Interviewer: The target is a DUF1579 domain-containing protein from Actinomycetota: MTTNPALQPLEFLVGDWEMDLFNAEFLPDPETRVRGSATFAWVEQGAALVMRQGDNATWIIGRDDSADDFHVLYSDDRGVSRVYRMTFDGHRWTLQRNTAEFSQRFEATIGTEGTTIEGRWEKSFDAGENWQHDFNINYTKTTP

The starting design is a 74-residue minibinder: KLYAGGLTYEEAVERRKKQIKKDKKAWLKAKENLANADVSKLDIEELAKYKTDIDAKRHKLVKDIKDLSDLLNQ

Folding the sequences together gives this model.
């Protein structure tokens, strides 16, 4: 890792993870669980961290060298393109995207072994004045 | 005062009300599509397609309602 040392704290993410979505407000049964997979890998010799989510979604995580936080470009095969601000302090991982009519935020706690992530998404339709629960999502590392 | 397309105030209000009815119908259809899907056969990415459609339709509906409210409060 040689090109952006500010990304080094994210090294624990590198590898394969199982995703487990549950407690979704948009499903009739909150006990319903839906699974997915994610793979994090460095690109450009550590200048960015890329997450591949299943077969059809990509997160590109980088950091502007003049900023204190990270930016994430999300894109997928529906043609969705979204930019989130991301923070990470060793134990808490957050993402947030604010627009006037549809905002999203994510907060997660990293397990002490760095092999579990327990997260929750929220959404707002009023520019972040009111936030409502969207779903929970847990990540479990499947590679050492 | 004339609005987009040369409309009177009353015509502009009625046009926006018609759009809101269409938006609500689209939002309800998106919710119905998920309700008809067999969620036990979906992964997260497949589920996200339904969810994003629902949220997008709600976003459009909320925006159009706010725009009507703004017009009514002139």
């Amino acid at each position: 890792m040689t090109t952006n040392p500010a990304l080094q704290p994210l090294e624990f993410l590198v590898g394969d993870w199982e995703m487990d979505l549950f407690n979704a407000e948009f499903l009739p049964d909150p006990e319903t669980r839906v699974r997915g997979s994610a793979t994090f890998a460095w690109v450009e010799q550590g200048a960015a961290l890329v997450m591949r989510q299943g077969d059809n979604a990509t997160w590109i995580i980088g950091r502007d060298d003049s900023a204190d936080d990270f930016h994430v470009l999300y894109s997928d095969d529906r043609g969705v393109s979204r930019v989130y601000r991301m923070t990470f302090d060793g134990h808490r991982w957050t993402l947030q995207r604010n627009t006037a009519e549809f905002s999203q935020r994510f907060e997660a706690t990293i397990g002490t072994e760095g092999t579990t992530i327990e997260g929750r998404w929220e959404k707002s339709f009023d520019a972040g004045e009111n936030w409502q629960h969207d779903f929970n999502i847990n990540y479990t590392k499947t590679t050492p | 005062k004339l609005y987009a397309g040369g409309l009177t105030y009353e015509e502009a209000v009625e046009r926006r009300k018609k759009q809101i009815k269409k938006d609500k119908k689209a939002w309800l259809k998106a919710k119905e599509n998920l309700a008809n899907a067999d969620v036990s056969k979906l992964d997260i990415e497949e589920l996200a397609k339904y969810k994003t459609d629902i949220d997008a339709k709600r976003h459009k509906l909320v925006k159009d309602i706010k725009d009507l409210s703004d017009l009514l409060n002139q």

How does it sit on the target?

Designer: Every structure and binding effect here is computed, and none is measured. The binder's second helix makes most of the interface. Near its start, I44 and L47 cover a hydrophobic patch around target L21 and V34. Binder K49, K51 and D55 form salt bridges with target D77, D134 and K123, respectively, while binder R58 and H59 reach target F125. From the first helix, L34 rests against the target loop carrying F26 and L27. This is our baseline, and any mutant that improves on the baseline takes its place.

Interviewer: Do L42I, I44L and R58F together weaken or strengthen the binder's grip?

Designer: Neither, the predicted grip is essentially unchanged, so the baseline stays. Binder residue 42 still only grazes target V34. Leucine at 44 covers target M19, L21, V34, R35 and G36 as isoleucine does, but lacks the backbone hydrogen bond to R35. Phenylalanine at 58 stays against target F125 and gives up the hydrogen bond to Q132. Elsewhere, binder V39 gains contact with target T32, and binder T52 loses its packing against target R78.

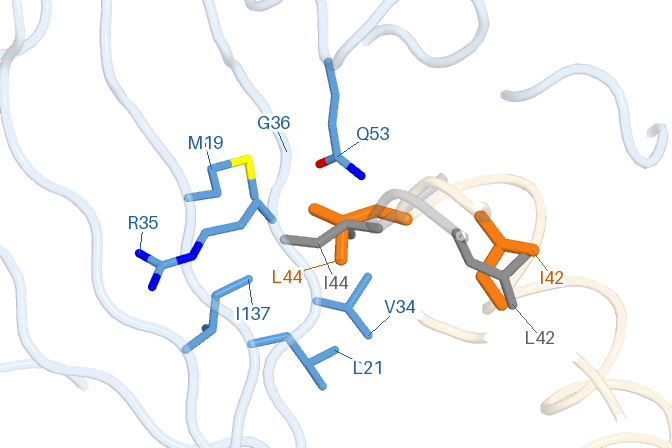
Binder substitutions I44L and L42I near target M19, L21, V34 and R35, with old side chains gray, new ones orange and target residues blue. These views use one predicted model apiece and draw its polar contacts as dashes; the text goes by what most predictions agree on, which may be fewer bonds.

Interviewer: Does D55I make this a weaker binder?

Designer: Yes, it is predicted to be far weaker. Binder D55 lies against target F102 and pairs with K123, despite the like charge of D134 nearby. The mutant cannot be placed reliably, but isoleucine carries no charge, so losing the salt bridge probably contributes.

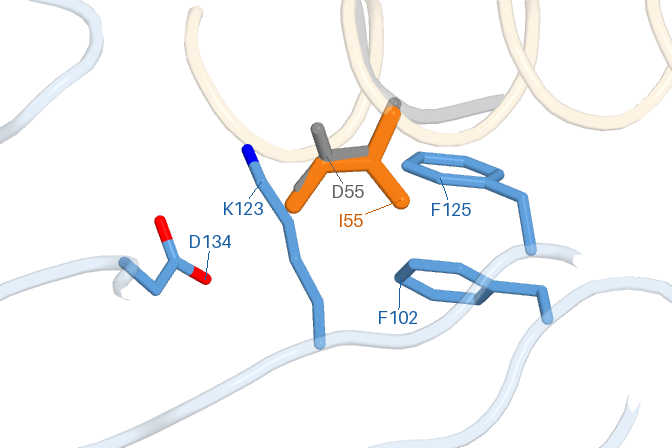
Binder D55I laid onto the baseline pose, with target F102, K123, F125 and D134.

Interviewer: Would L47V make binding worse or better?

Designer: Worse, by prediction. Binder L47 nestles among target L21, F26, L27 and V34. The mutant's position is uncertain, though valine is shorter and less suited to a helix, and may leave that hydrophobic patch underfilled.

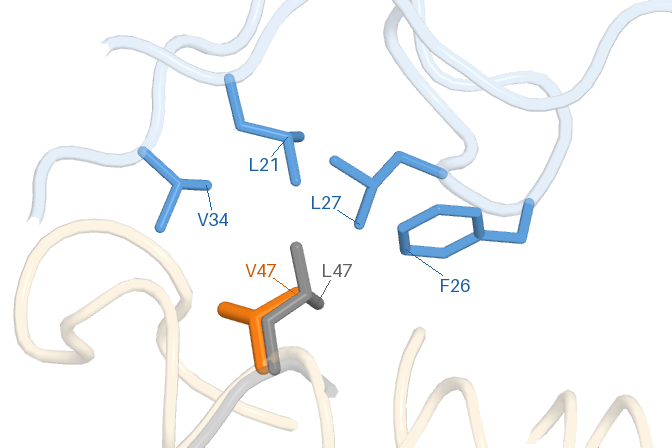
Binder L47V with target L21, F26, L27 and V34.

Interviewer: Do L42V, E45L and K51T loosen or tighten the grip?

Designer: They greatly loosen the predicted grip, leaving no dependable pose. In the baseline, binder L42 brushes target V34, binder E45 meets target Q53 and N56, and binder K51 lies against target F26 and F135 while pairing with D134. The mutant removes two charged interface residues, but the blame cannot be divided among its substitutions.

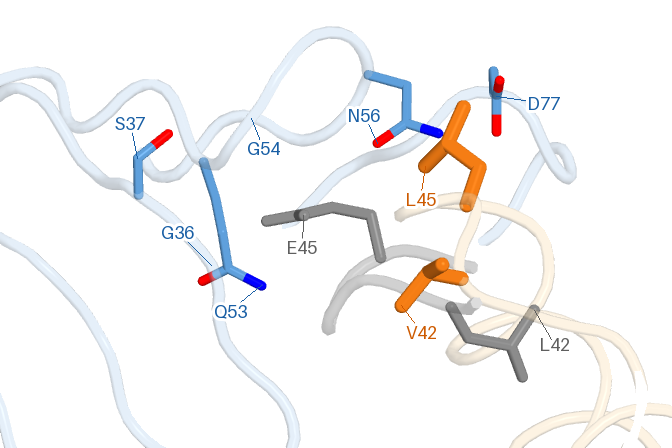
Binder E45L and L42V overlaid on the baseline pose, near target G36, Q53, N56 and D77.

Interviewer: Does L42M make it a weaker binder?

Designer: No, the prediction is a stronger one, and M42 joins the baseline. Like leucine, methionine at this loop position only skims target V34, so the contacts don't explain the gain.

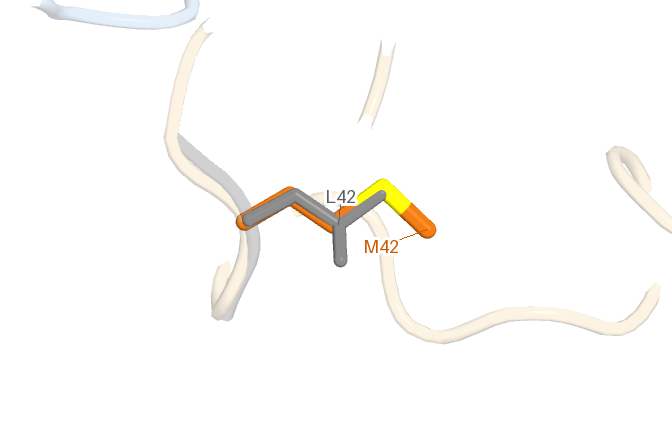
Binder L42M, with no target residue close enough to be drawn.

Interviewer: Hypothetically, would E45K make binding worse or better?

Designer: Far worse, as modelled. In this baseline, binder E45 hydrogen-bonds to target Q53 as well as resting against Q53 and N56. The lysine mutant has no trustworthy placement. It reverses the charge and replaces a hydrogen-bond acceptor with a donor, which plausibly mismatches this polar site.

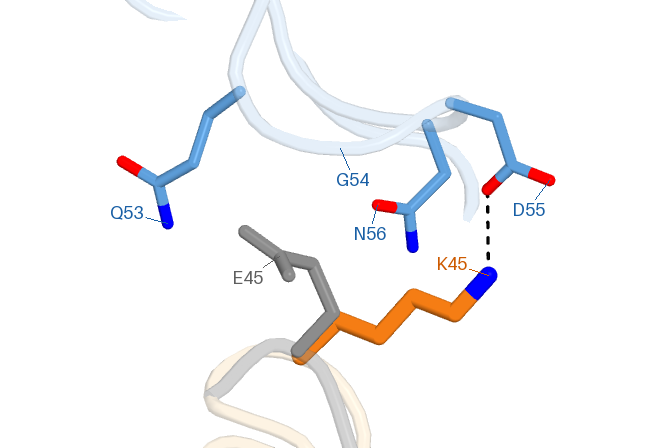
Binder E45K with target Q53, G54, D55 and N56.

Interviewer: Do I44A, R58K and H59R weaken or strengthen the hold?

Designer: They sharply weaken the computed hold, and the pose becomes uncertain. Alanine has little of the bulk that binder I44 lays over target M19, L21 and V34. The other substitutions alter two residues that touch target F125 and hydrogen-bond to target Q132 and E101. Lost hydrophobic packing is a reasonable suspect, though it isn't isolated.

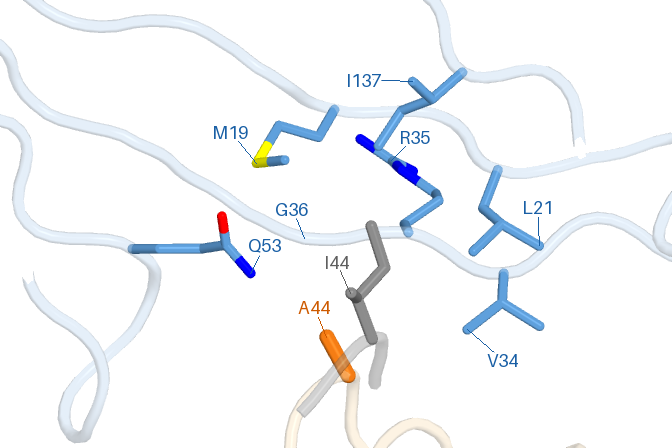
Binder I44A laid onto the baseline pose, with target M19, L21, V34, R35 and G36.

Interviewer: Do L34V and R58K make this a weaker binder?

Designer: No, it is predicted to be stronger, and both carry forward. Binder V34 keeps target L27 but loses F26, while binder K58 keeps target F125 but loses the hydrogen bond to Q132. Meanwhile, binder A35, A48 and I54 gain packing against target P28, R78 and F26, respectively. Smaller side chains may let the helices settle more snugly, though neither substitution can take sole credit.

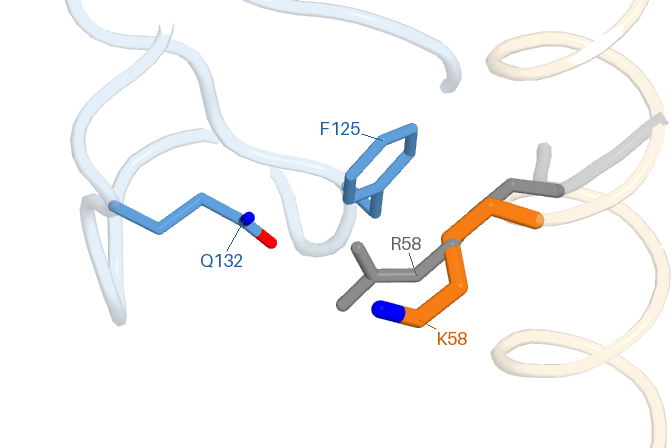
Binder R58K with target F125 and Q132.

Interviewer: Would V34L, M42L and K49F leave binding worse or better?

Designer: Much worse, in the prediction. Binder residue 34 regains target F26, and residue 42 remains marginal. Phenylalanine at 49 loses lysine's salt bridge to target D77 and hardly reaches R78. The packing recently gained by binder A35, A48 and I54 also disappears. Because two substitutions undo parts of earlier improvements, K49F cannot be blamed alone.

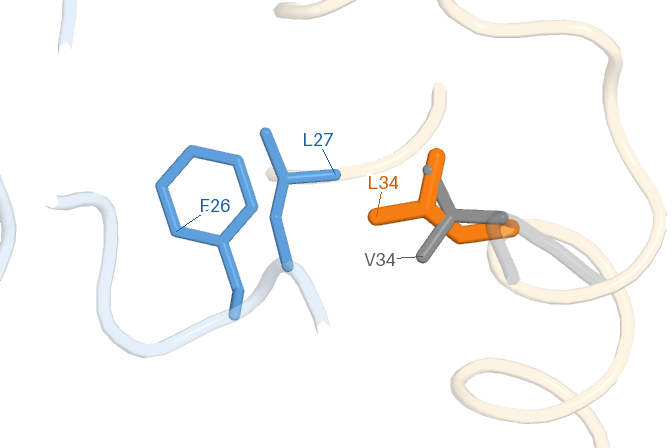
Binder V34L with target F26 and L27.

Interviewer: Does D55E weaken or strengthen the grip?

Designer: It severely weakens the modelled grip, with no reliable pose. Binder D55 now fits against target F102 and F125 and pairs with K123, close to the acidic E25 and D134. Glutamate keeps the charge, so length probably matters too: the extra carbon could misplace the carboxylate or push it toward those acids.

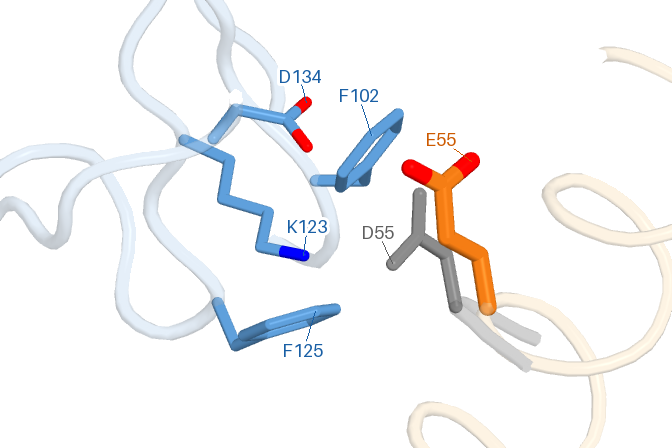
Binder D55E with target F102, K123, F125 and D134.

Interviewer: Do V34F and K51Y make the binder weaker?

Designer: Yes, far weaker by prediction, and its placement is unclear. Binder V34 touches target L27, where a ring might crowd the loop. Tyrosine at 51 might seem suited to target F26 and F135, but it cannot replace lysine's salt bridge to D134. Either substitution could be responsible.

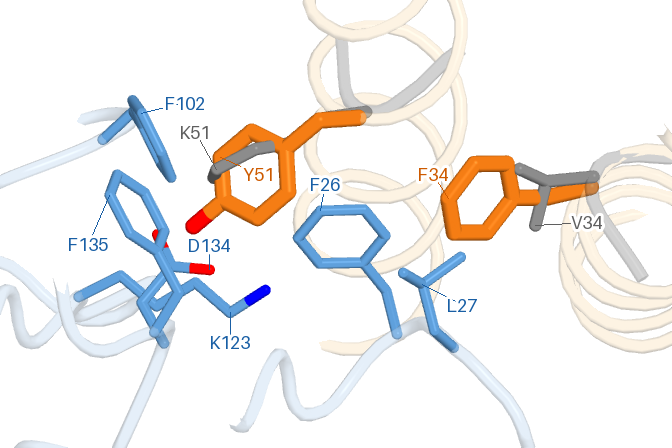
Binder K51Y and V34F overlaid on the baseline pose, with target F26, L27, D134 and F135.

Interviewer: Would L28E, K31R and H59F make binding worse or better?

Designer: Better, as computed, and all three enter the baseline. Binder residue 28 has no consistent target contact before or after. Neither does K31, but arginine there forms a salt bridge with target E25 and a hydrogen bond to its backbone. Phenylalanine at 59 keeps histidine's contacts with target E101 and F125, offering a more hydrophobic ring. The new polar link and the ring may both help, but their effects aren't separated.

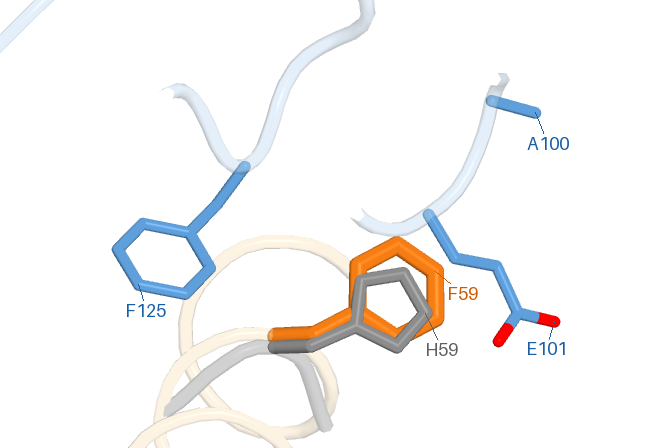
Binder H59F with target A100, E101 and F125.

Interviewer: Do I44P, K51Y and K58L loosen or tighten the hold?

Designer: They are expected to loosen it drastically, and no clear pose emerges. Binder I44 covers the patch around target M19 and L21 and shares a backbone hydrogen bond with R35, both of which proline's rigid ring could disturb. Tyrosine removes the charge that pairs with target D134, and leucine changes the side chain facing target F125. Any of these could contribute.

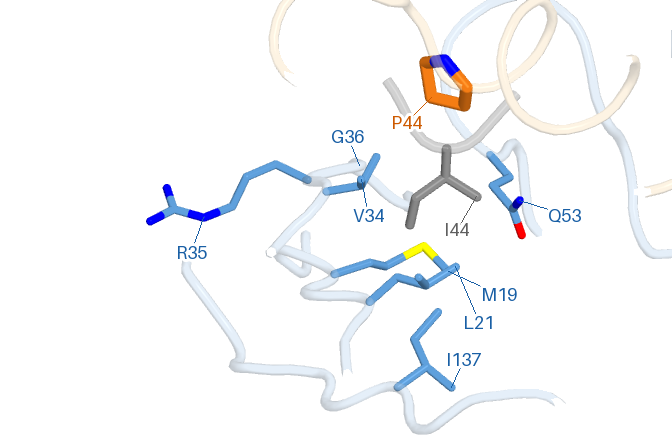
Binder I44P laid onto the baseline pose, with target M19, L21, V34, R35 and G36.

Interviewer: Does M42A make this a weaker binder?

Designer: Yes, predicted binding is weaker. Methionine and alanine both merely graze target V34, so the contacts offer no explanation. An effect on the binder's own loop is possible.

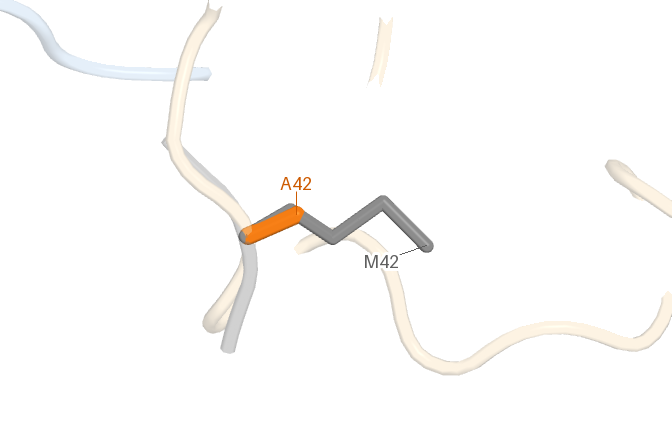
Binder M42A, with no target residue near enough to appear.

Interviewer: Hypothetically, would E45D with K51Q bind worse or better?

Designer: Far worse, as modelled. The binder shifts, and neither new residue keeps a steady contact. Position 45 loses target Q53 and N56, and position 51 loses target F26, F135 and the D134 salt bridge. Binder V34, A35 and A48 also lose their packing, suggesting that one or both of the replaced residues help align the wider interface.

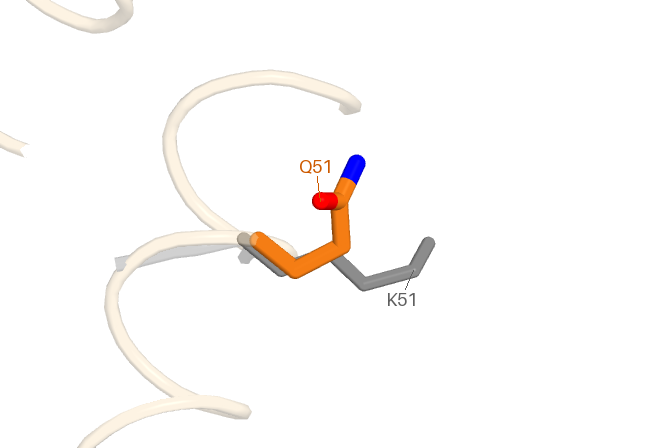
Binder K51Q, with the old binder laid onto the new pose and no target residue close enough to be drawn.

Interviewer: Do E45D, A48I and K51Y weaken or strengthen the grip?

Designer: They greatly weaken the predicted grip, leaving the pose unresolved. Aspartate may be too short for binder E45's hydrogen bond to target Q53. Binder A48 sits against target R78 and bonds to it through the backbone, so isoleucine might crowd that spot. Tyrosine again removes the charge facing target D134. Their separate costs are unknown.

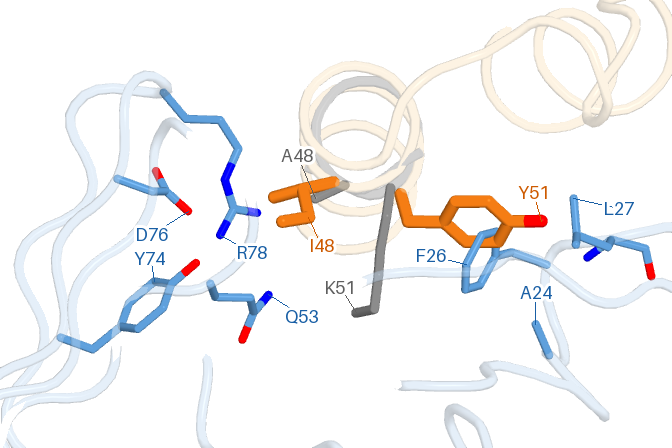
Binder K51Y and A48I overlaid on the baseline pose, near target F26, L27, Q53 and R78.

Interviewer: Does K51E alone make the binder weaker?

Designer: Yes, much weaker in the prediction, with no convincing placement. Lysine offers a hydrocarbon stem to target F26 and F135 and a positive tip to D134. Glutamate would probably repel D134, and any attraction to nearby target K123 apparently fails to compensate.

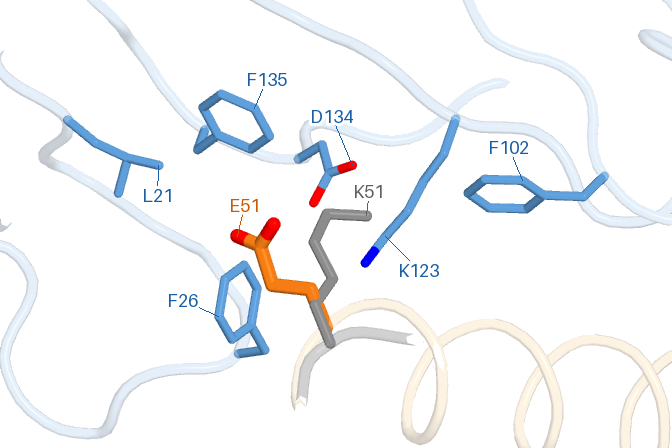
Binder K51E laid onto the baseline pose, with target F26, K123, D134 and F135.

Interviewer: Would D55V make binding worse or better?

Designer: Far worse, as computed, and the pose is again uncertain. Valine could in principle pack against target F102 and F125, but cannot pair with K123 as aspartate does. Together with the isoleucine and glutamate mutants, this suggests the site needs both negative charge and short reach.

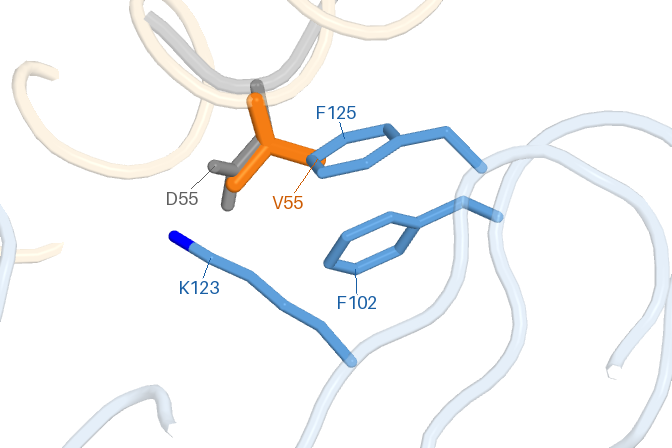
Binder D55V overlaid on the baseline pose, with target F102, K123 and F125.

Interviewer: Which design comes out best overall?

Designer: The one carrying L28E, K31R, L34V, L42M, R58K and H59F. It is predicted to bind far better than the start, with a confidently modelled interface. Its sequence is: KLYAGGLTYEEAVERRKKQIKKDKKAWEKARENVANADVSKMDIEELAKYKTDIDAKKFKLVKDIKDLSDLLNQ

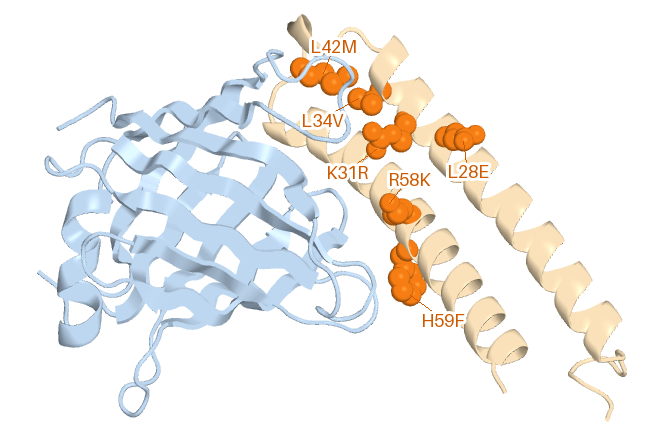
The whole final complex, with the target pale blue, the binder pale orange and side chains that differ from the start as orange spheres.

Interviewer: What does this target want from a binder?

Designer: The predictions favor a helix combining hydrophobic packing with precisely placed charges. They favor substantial aliphatic side chains at binder positions 44 and 47, over target L21 and V34: isoleucine or apparently leucine at 44, and leucine over valine at 47. Single substitutions support glutamate at 45 for target Q53, lysine at 51 for target D134 and the neighboring rings, and aspartate at 55 for target K123.

Around that core, they favor methionine at binder position 42, for reasons that remain unclear. Arginine at 31 facing target E25, valine at 34 against target L27, and lysine at 58 and phenylalanine at 59 beside target F125 are supported only in combinations.

The predictions argue against reversing the charge at binder positions 45 or 51, shrinking the hydrophobic anchors, or putting an aliphatic residue at 55. They also discourage assuming that a similar residue will do, since even aspartate to glutamate at 55 carries a large predicted cost.